# Fitting a minibinder to a dienelactone hydrolase domain

A backbone offers hydrogen bonds only to a partner in the right geometry, and nonpolar side chains are best covered by groups that match their shape. A binder must meet both demands at this site on a dienelactone hydrolase domain-containing protein from Actinomycetes, where largely nonpolar strands lie beside a helix bearing polar groups. Every structure and outcome here is computed, and none rests on a binding measurement.

Target: MPTTTLRIPTPDGQADAFAAFPDGGGRHPGVLLYADAFGIRPVLREMARELAGHGYYVLVPNFFYRHGPAPLIELPEHIGEEVRPEIVGQLMPLIEAHTTERILRDADAYLRFLTTRPEVGAGPVGVIGYCIGGLLAMRTAAAHPGQVAAVAEFHGPWSPTGPTACTASSPRSPPRSTSATPKPT

Starting 67-residue binder: MLKLNEKMAQDFAKLGRKIAEKEGAEVVRSISIYDKDGNEISTMEFAEKEGSPVQTLRIILFKQDDQ

Backbone model:
Amino acid sequence: MPTTTLRIPTPDGQADAFAAFPDGGGRHPGVLLYADAFGIRPVLREMARELAGHGYYVLVPNFFYRHGPAPLIELPEHIGEEVRPEIVGQLMPLIEAHTTERILRDADAYLRFLTTRPEVGAGPVGVIGYCIGGLLAMRTAAAHPGQVAAVAEFHGPWSPTGPTACTASSPRSPPRSTSATPKPT
Amino acid sequence: MLKLNEKMAQDFAKLGRKIAEKEGAEVVRSISIYDKDGNEISTMEFAEKEGSPVQTLRIILFKQDDQ
Repeated sequence: MPTTTLRIPTPDGQADAFAAFPDGGGRHPGVLLYADAFGIRPVLREMARELAGHGYYVLVPNFFYRHGPAPLIELPEHIGEEVRPEIVGQLMPLIEAHTTERILRDADAYLRFLTTRPEVGAGPVGVIGYCIGGLLAMRTAAAHPGQVAAVAEFHGPWSPTGPTACTASSPRSPPRSTSATPKPT
Repeated sequence: MLKLNEKMAQDFAKLGRKIAEKEGAEVVRSISIYDKDGNEISTMEFAEKEGSPVQTLRIILFKQDDQ
């Protein structure tokens, strides 16, 4: 799968980004992929390539671009339990600074950039995200329902190179669902 | 023919399944697909060792008018 690095213009600056897309030219449906708090790294690039293999142009922005290009901090190849609290502690101020206003302003810019790529066809896009990226994905879809065909989020720890803790902070129970049926809200 | 939203949901689910196979079943416990109103369309659960970390993948389809 072809890959490239890009810079996405936003009202607040430029977001460095990774893109992966199918071989052989033509236009493809777009997918906006939000990373976790650890940002663009080999496992996220691999996932973008996997999606591109299904026929998508996949764009992965550094949504912490206001603080510098990715990677924002030095990350070990494996983010195990021993180092994870320190790394999360370094990233928490960036997460807290990423206000709803910034999230929505950036999402608008990311979608405009994605849908104007020469490799991206007309029509709505997909949005997917991990942990904090799942929140960004849901907010992006809610703000642009006419531009989004599907949104997906991963919950819980996940990483091929180490555990990615989503703070499993969805203690809300659906009012009348069966115990085996989760509800999106 | 599959509408774009349904195709994307299936492809996102395939990504989740491939990740589970690569890292073992302990990485992705379930994959659930919902319509935009919160109604469950489909859920797939994977067998997993007790005590392993559990992840879920939630996919929400937006309505598509005559695409």

The binder lays its first helix across the site and pairs its third strand with the target's backbone. Each trial edits the running best, initially the starting design, and is compared with it.

## Trial 1: lysine 22 to asparagine, tyrosine 34 to leucine, glutamine 64 to alanine

These edits are predicted to leave binding about the same, so they are not kept. The positions, in the first helix, first strand and tail, make no steady target contact before or after. Binder Lys63 gains a backbone hydrogen bond to target Val148 and packs against Gly146, without evident benefit.

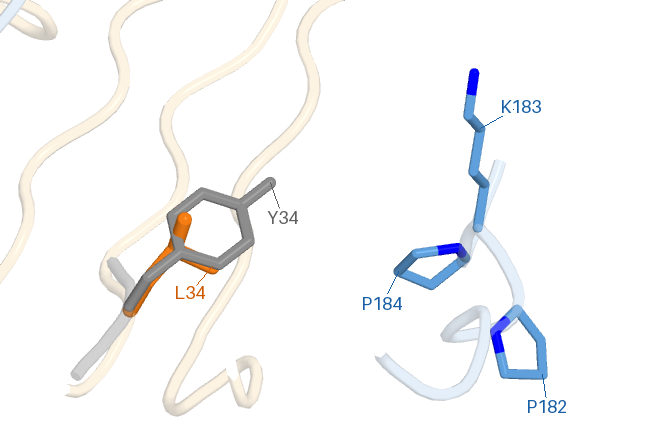
Tyrosine 34 to leucine near target Pro182, Lys183 and Pro184, with the old side chain gray, the new one orange and the target blue. The close-ups each come from a single predicted structure, whose polar contacts are dashed; the description keeps to bonds found in a majority of the models.

## Trial 2: aspartate 65 to glutamate

No change in binding is predicted, and aspartate stays. Neither acid engages the target from the tail, although the binder shifts and its Leu15 reaches target Phe154.

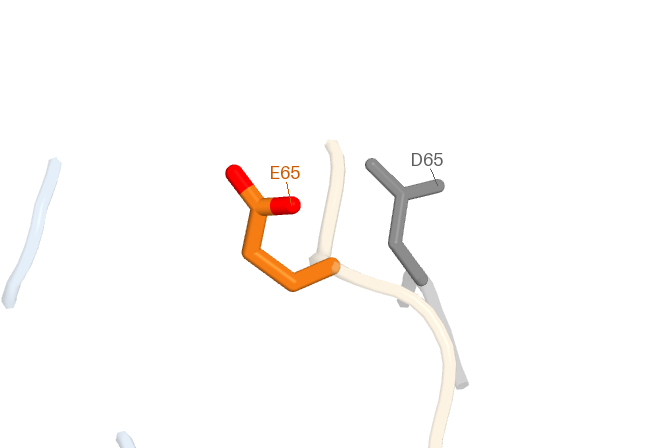
Aspartate 65 to glutamate, with no target residue close enough to draw.

## Trial 3: asparagine 5 to histidine

Histidine is predicted to bind about as well, and is not adopted. Both side chains rest on target Ala149 from the first helix, and alanine's methyl group offers neither a hydrogen bond.

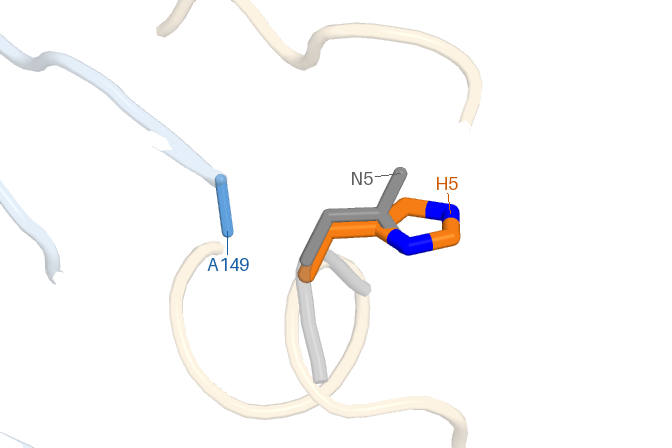
Asparagine 5 to histidine beside target Ala149.

## Trial 4: phenylalanine 12 to leucine, glutamate 40 to alanine, threonine 56 to asparagine, arginine 58 to tryptophan

The result is a large predicted loss, and the set is discarded. No reliable complex emerges. Binder Phe12 had reached from the helix into a pocket of target Val31, Leu51, Gly126, Ala150 and Ala152, which leucine may underfill. However, binder Thr56 and Arg58 had paired with the backbone of target His155 and Glu153, so strand disruption is also possible. The binder's loop residue Glu40 had no steady contact.

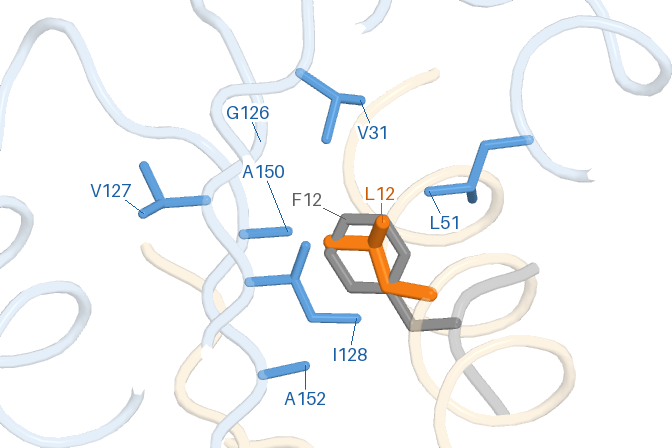
Phenylalanine 12 to leucine among target Val31, Leu51, Ile128, Ala150 and Ala152.

## Trial 5: phenylalanine 12 to tyrosine

Predicted binding holds level, and phenylalanine remains. Tyrosine hydrogen-bonds to the backbone of target Val127 and Ala150 and packs on Ile128 and residues 150 to 152, but leaves Val31, Leu51 and Gly126. The new bonds may only repay the lost packing and the cost of burying a hydroxyl.

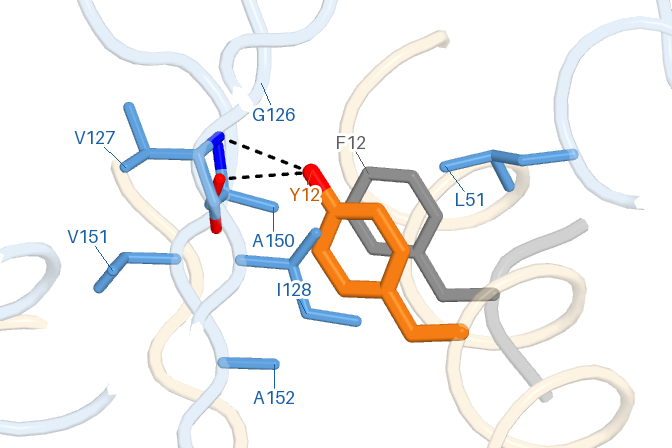
Phenylalanine 12 to tyrosine near target Val127, Ile128, Ala150 and Ala152.

## Trial 6: asparagine 5 to valine, isoleucine 19 to glycine, threonine 56 to histidine

This variant is expected to be a weaker binder and is dropped. Binder Val5 only grazes target Ala149, while Gly19 gives up isoleucine's packing on target Met47 and Phe154. Binder His56 keeps the backbone bond to target His155 and adds packing there. Glycine's flexibility may loosen the helix, but no edit is isolated.

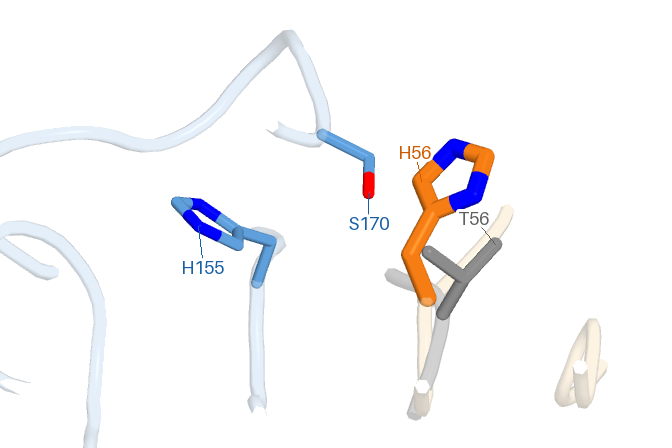
Threonine 56 to histidine near target His155 and Ser170.

## Trial 7: glutamate 40 to aspartate

The edit is neutral for predicted binding and is left behind. The binder shifts, but neither acid in this loop holds a target contact.

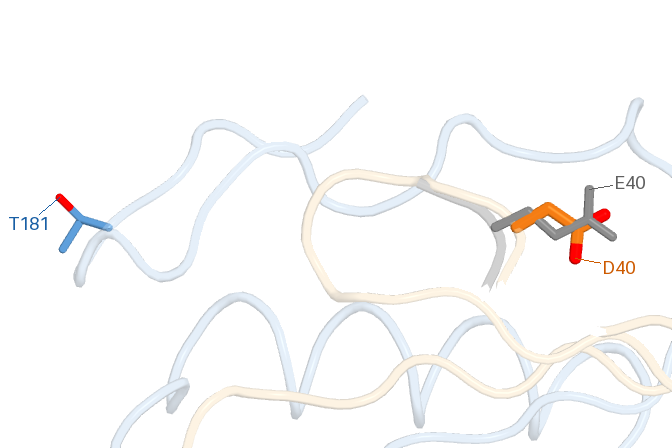
Glutamate 40 to aspartate near target Thr181.

## Trial 8: lysine 18 to arginine, phenylalanine 62 to methionine, glutamine 67 to arginine

Together these edits are predicted to strengthen binding, and they form the new running best. Binder Arg18 preserves the salt bridge to target Glu50, while Arg67 stays free. Just past the third strand, binder Met62 keeps phenylalanine's contacts with target Ala141, Pro145, Val148 and Ala149 and adds Val151. Binder Lys63 also settles against target Pro124, Gly146 and Val148. Flexible methionine may fit this nonpolar patch more closely, though the credit belongs to the set.

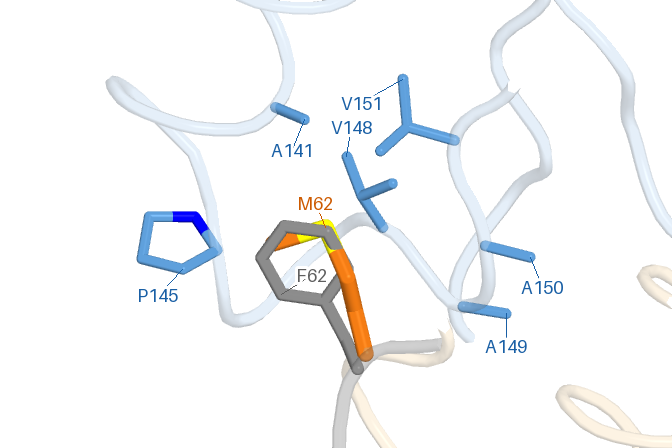
Phenylalanine 62 to methionine among target Ala141, Pro145, Val148, Ala149 and Val151.

## Trial 9: leucine 4 to isoleucine, alanine 9 to leucine, aspartate 11 to alanine, arginine 18 to lysine

Binding is predicted to weaken sharply, so these helix edits are discarded. The binder's placement becomes uncertain. Its Asp11 had packed on target His54 and hydrogen-bonded to Tyr56, a bond alanine's side chain cannot make. Changing binder Leu4, against target Pro29 and Pro124, or enlarging Ala9, near target Ala150, may also matter. Lysine already served at position 18 and is less suspect.

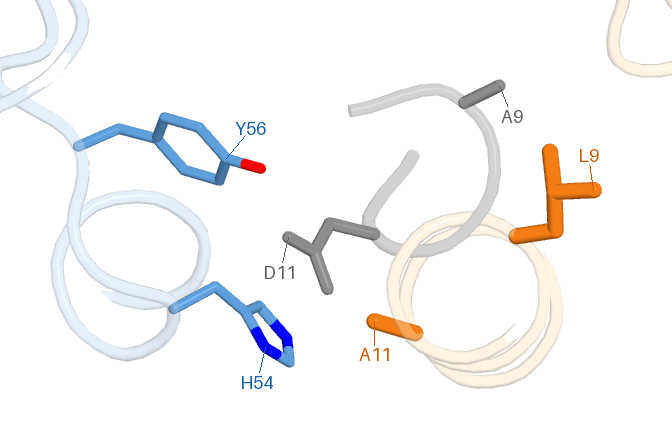
Aspartate 11 to alanine and alanine 9 to leucine, laid onto the earlier pose, with target His54 and Tyr56.

## Trial 10: phenylalanine 12 to lysine, glycine 16 to proline, proline 53 to serine, arginine 58 to glutamine

This combination is predicted to bind far worse and is rejected. Without a dependable complex, the causes can only be inferred. Binder Lys12 would put charge in the nonpolar pocket, Pro16 could break the helix, and Gln58 cannot keep arginine's salt bridge to target Glu153. Binder Pro53 had no steady contact to lose.

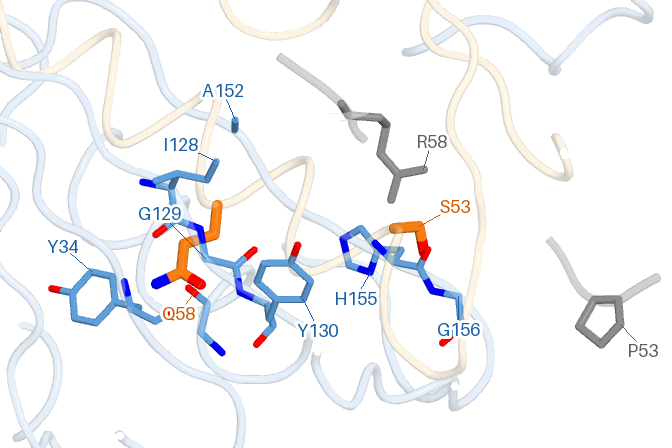
Arginine 58 to glutamine and proline 53 to serine, laid onto the earlier pose, with target Tyr130, Ala152, His155 and Gly156.

## Trial 11: isoleucine 19 to valine, glutamate 40 to arginine, arginine 58 to threonine

Predicted binding barely moves, and the running best stands. Binder Val19 loses target Met47 and Phe154, and Arg40 remains unengaged. Binder Thr58 loses the salt bridge to target Glu153 but keeps the backbone bond, suggesting that strand pairing matters more here than charge.

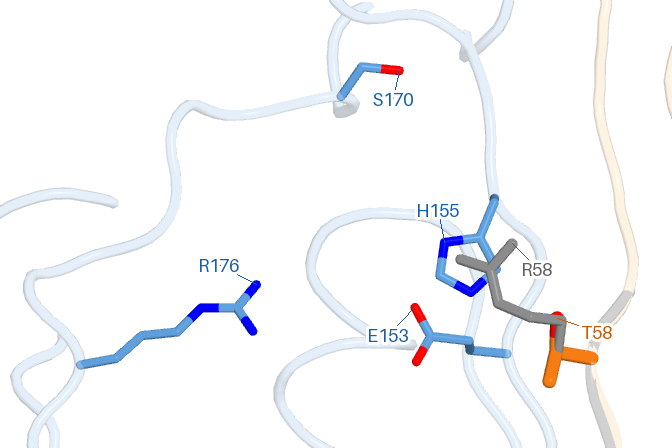
Arginine 58 to threonine near target Glu153, His155 and Arg176.

## Trial 12: alanine 9 to glycine, aspartate 11 to methionine, phenylalanine 12 to leucine, isoleucine 60 to lysine

A steep predicted loss rules this set out. No trustworthy binding arrangement is found. The binder loses both the Asp11 carboxylate and the Phe12 ring, Gly9 may soften its helix, and Lys60 brings charge where isoleucine covered target Met138 and Val151. Any of these could contribute.

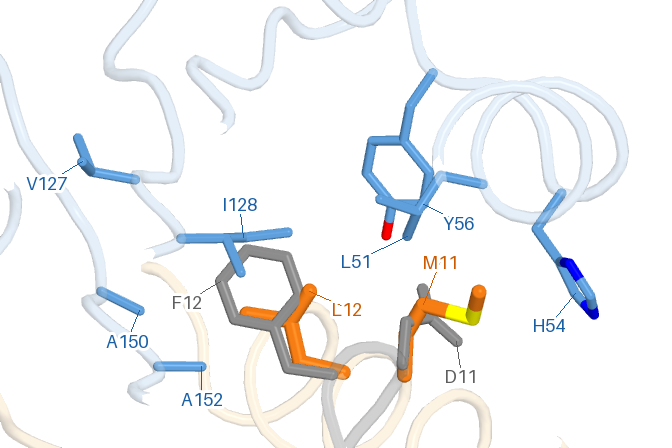
Phenylalanine 12 to leucine and aspartate 11 to methionine near target Leu51, His54, Tyr56 and Ile128.

## Trial 13: leucine 61 to proline

Proline is predicted to weaken binding, so leucine stays. Binder Leu61 only brushes target Ala149, but both its neighbors make backbone bonds to the target. Proline restricts the backbone and lacks an amide hydrogen, so it probably distorts this strand end. The binder shifts, and its Met62 loses target Val151.

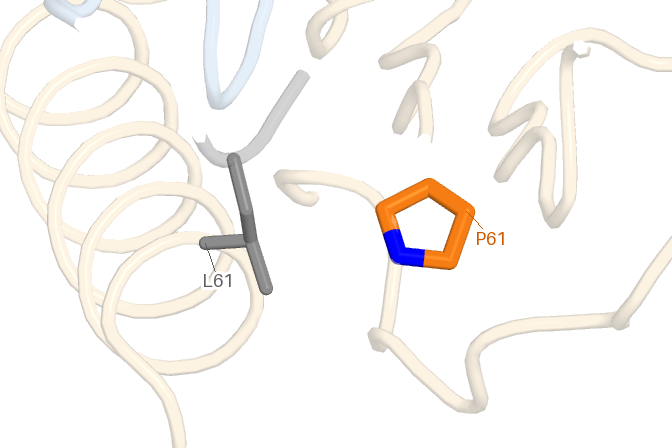
Leucine 61 to proline, with the old binder laid onto the new pose and no target residue close enough to draw.

## Trial 14: arginine 18 to asparagine, glutamate 23 to asparagine, arginine 67 to isoleucine

The variant is expected to bind about equally well and is not retained. Binder Asn18 replaces the salt bridge to target Glu50 with a hydrogen bond, so a neutral polar partner appears sufficient. Binder positions 23 and 67 make no steady contact either way.

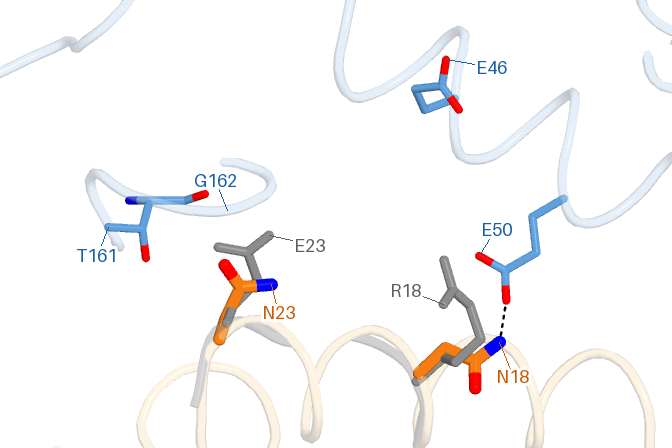
Glutamate 23 to asparagine and arginine 18 to asparagine near target Glu46, Glu50 and Thr161.

## Trial 15: glycine 16 to phenylalanine

The outcome is a predicted loss, and glycine is kept. Where glycine scarcely met target Phe154, the ring packs on Ile128, Tyr130 and Phe154. Yet the binder shifts, its Ile19 leaves target Phe154, and its Lys63 leaves target Pro124 and Gly146. The added bulk may wedge the helix out of its preferred position.

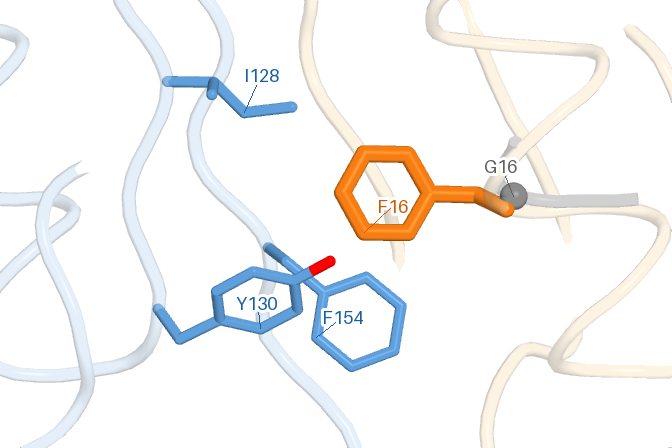
Glycine 16 to phenylalanine against target Ile128, Tyr130 and Phe154.

## Trial 16: asparagine 5 to histidine, arginine 18 to lysine, isoleucine 19 to glutamine, leucine 57 to aspartate

This design is expected to be a stronger binder and becomes the running best. Binder His5 and Lys18 keep their partners, target Ala149 and Glu50. Binder Gln19 retains target Met47 and trades Phe154 for Tyr130, while Asp57 packs on target Phe154 as leucine did. As the binder shifts, its Lys7 and Glu23 gain hydrogen bonds to target Tyr56 and Ser159, respectively, though some packing around the strand is lost. These contacts do not single out a cause.

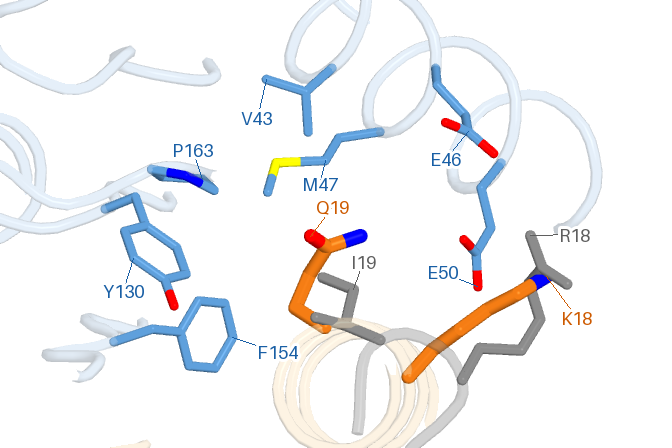
Isoleucine 19 to glutamine and arginine 18 to lysine near target Met47, Glu50, Tyr130 and Phe154.

## Trial 17: proline 53 to valine

Valine brings a predicted gain and joins the running best. It gives up proline's contact with target Pro157 and makes no steady contact itself. The binder shifts, however, so that its Ile59 regains target Ala152 and its Met62 regains target Ala141, while a few other contacts lapse. Valine favors strand geometry and may help indirectly by seating the third strand better.

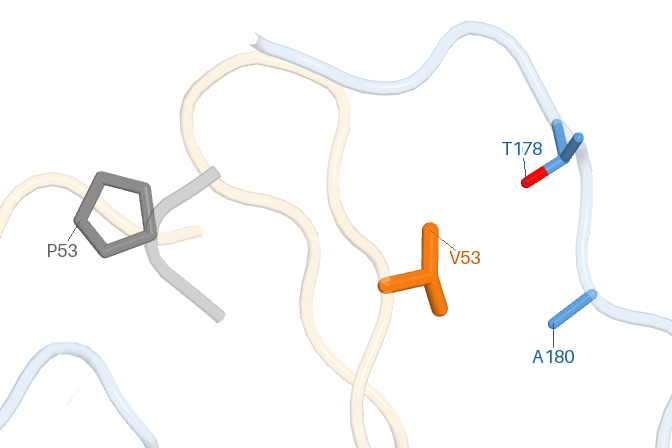
Proline 53 to valine, with the old binder laid onto the new pose, near target Thr178 and Ala180.

## Trial 18: serine 52 to isoleucine, aspartate 57 to leucine, glutamine 64 to glutamate

These edits are predicted to bind much worse and are dropped. Binder position 52 stays out of contact, Leu57 lacks aspartate's packing on target Phe154, and Glu64 loses target Ala149. The binder shifts, and its Ile59 leaves target Ala152. Leucine did reach Phe154 in earlier designs, so its effect may depend on context, and the contacts do not explain a loss this large.

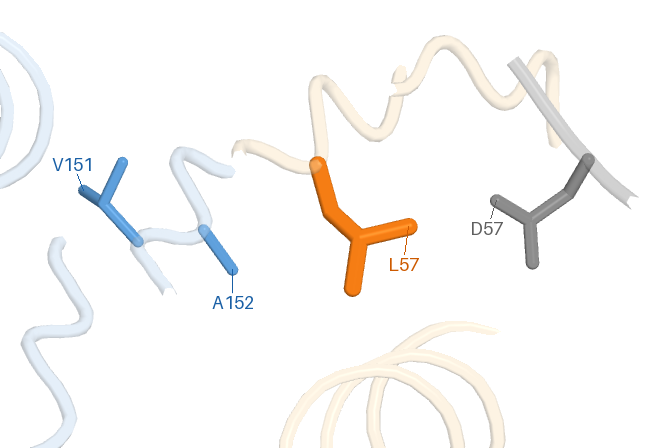
Aspartate 57 to leucine, with the old binder laid onto the new pose, near target Val151 and Ala152.

## What this target wants from a binder

The overall best comes from trial 17 and is predicted to bind far better than the start, with a confidently modelled interface. It carries His5, Gln19, Val53, Asp57, Met62 and Arg67, with position 18 back at lysine.

Final binder: MLKLHEKMAQDFAKLGRKQAEKEGAEVVRSISIYDKDGNEISTMEFAEKEGSVVQTDRIILMKQDDR

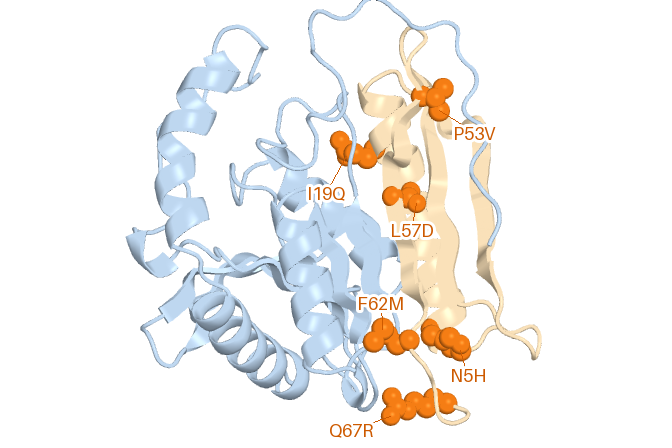
The final complex, with the target pale blue, the binder pale orange and side chains that differ from the start as orange spheres.

On the binder's helix, the predictions favor phenylalanine or tyrosine at position 12, with nonpolar Leu4, Met8 and Leu15 covering the surrounding surface. They favor Asp11 facing target His54 and Tyr56, although it is never edited alone, and a hydrogen-bond donor, charged or neutral, at position 18 facing target Glu50.

The other half of the modelled interface is backbone pairing, from binder positions 56, 58, 60 and 62 to target His155, Glu153, Val151 and Ala149. Nonpolar Ile60 and Met62 cover the adjoining patch, and valine is preferred to proline at 53. Asp57 belongs to the favored combination, though its own contribution is unresolved.

The predictions argue against bulk at binder position 16 and proline at 61 and, less directly, against removing the ring at 12 or placing charge at 12 or 60. Edits at uncontacted positions such as 40 and 65 offer little, and extra contacts alone do not ensure stronger predicted binding.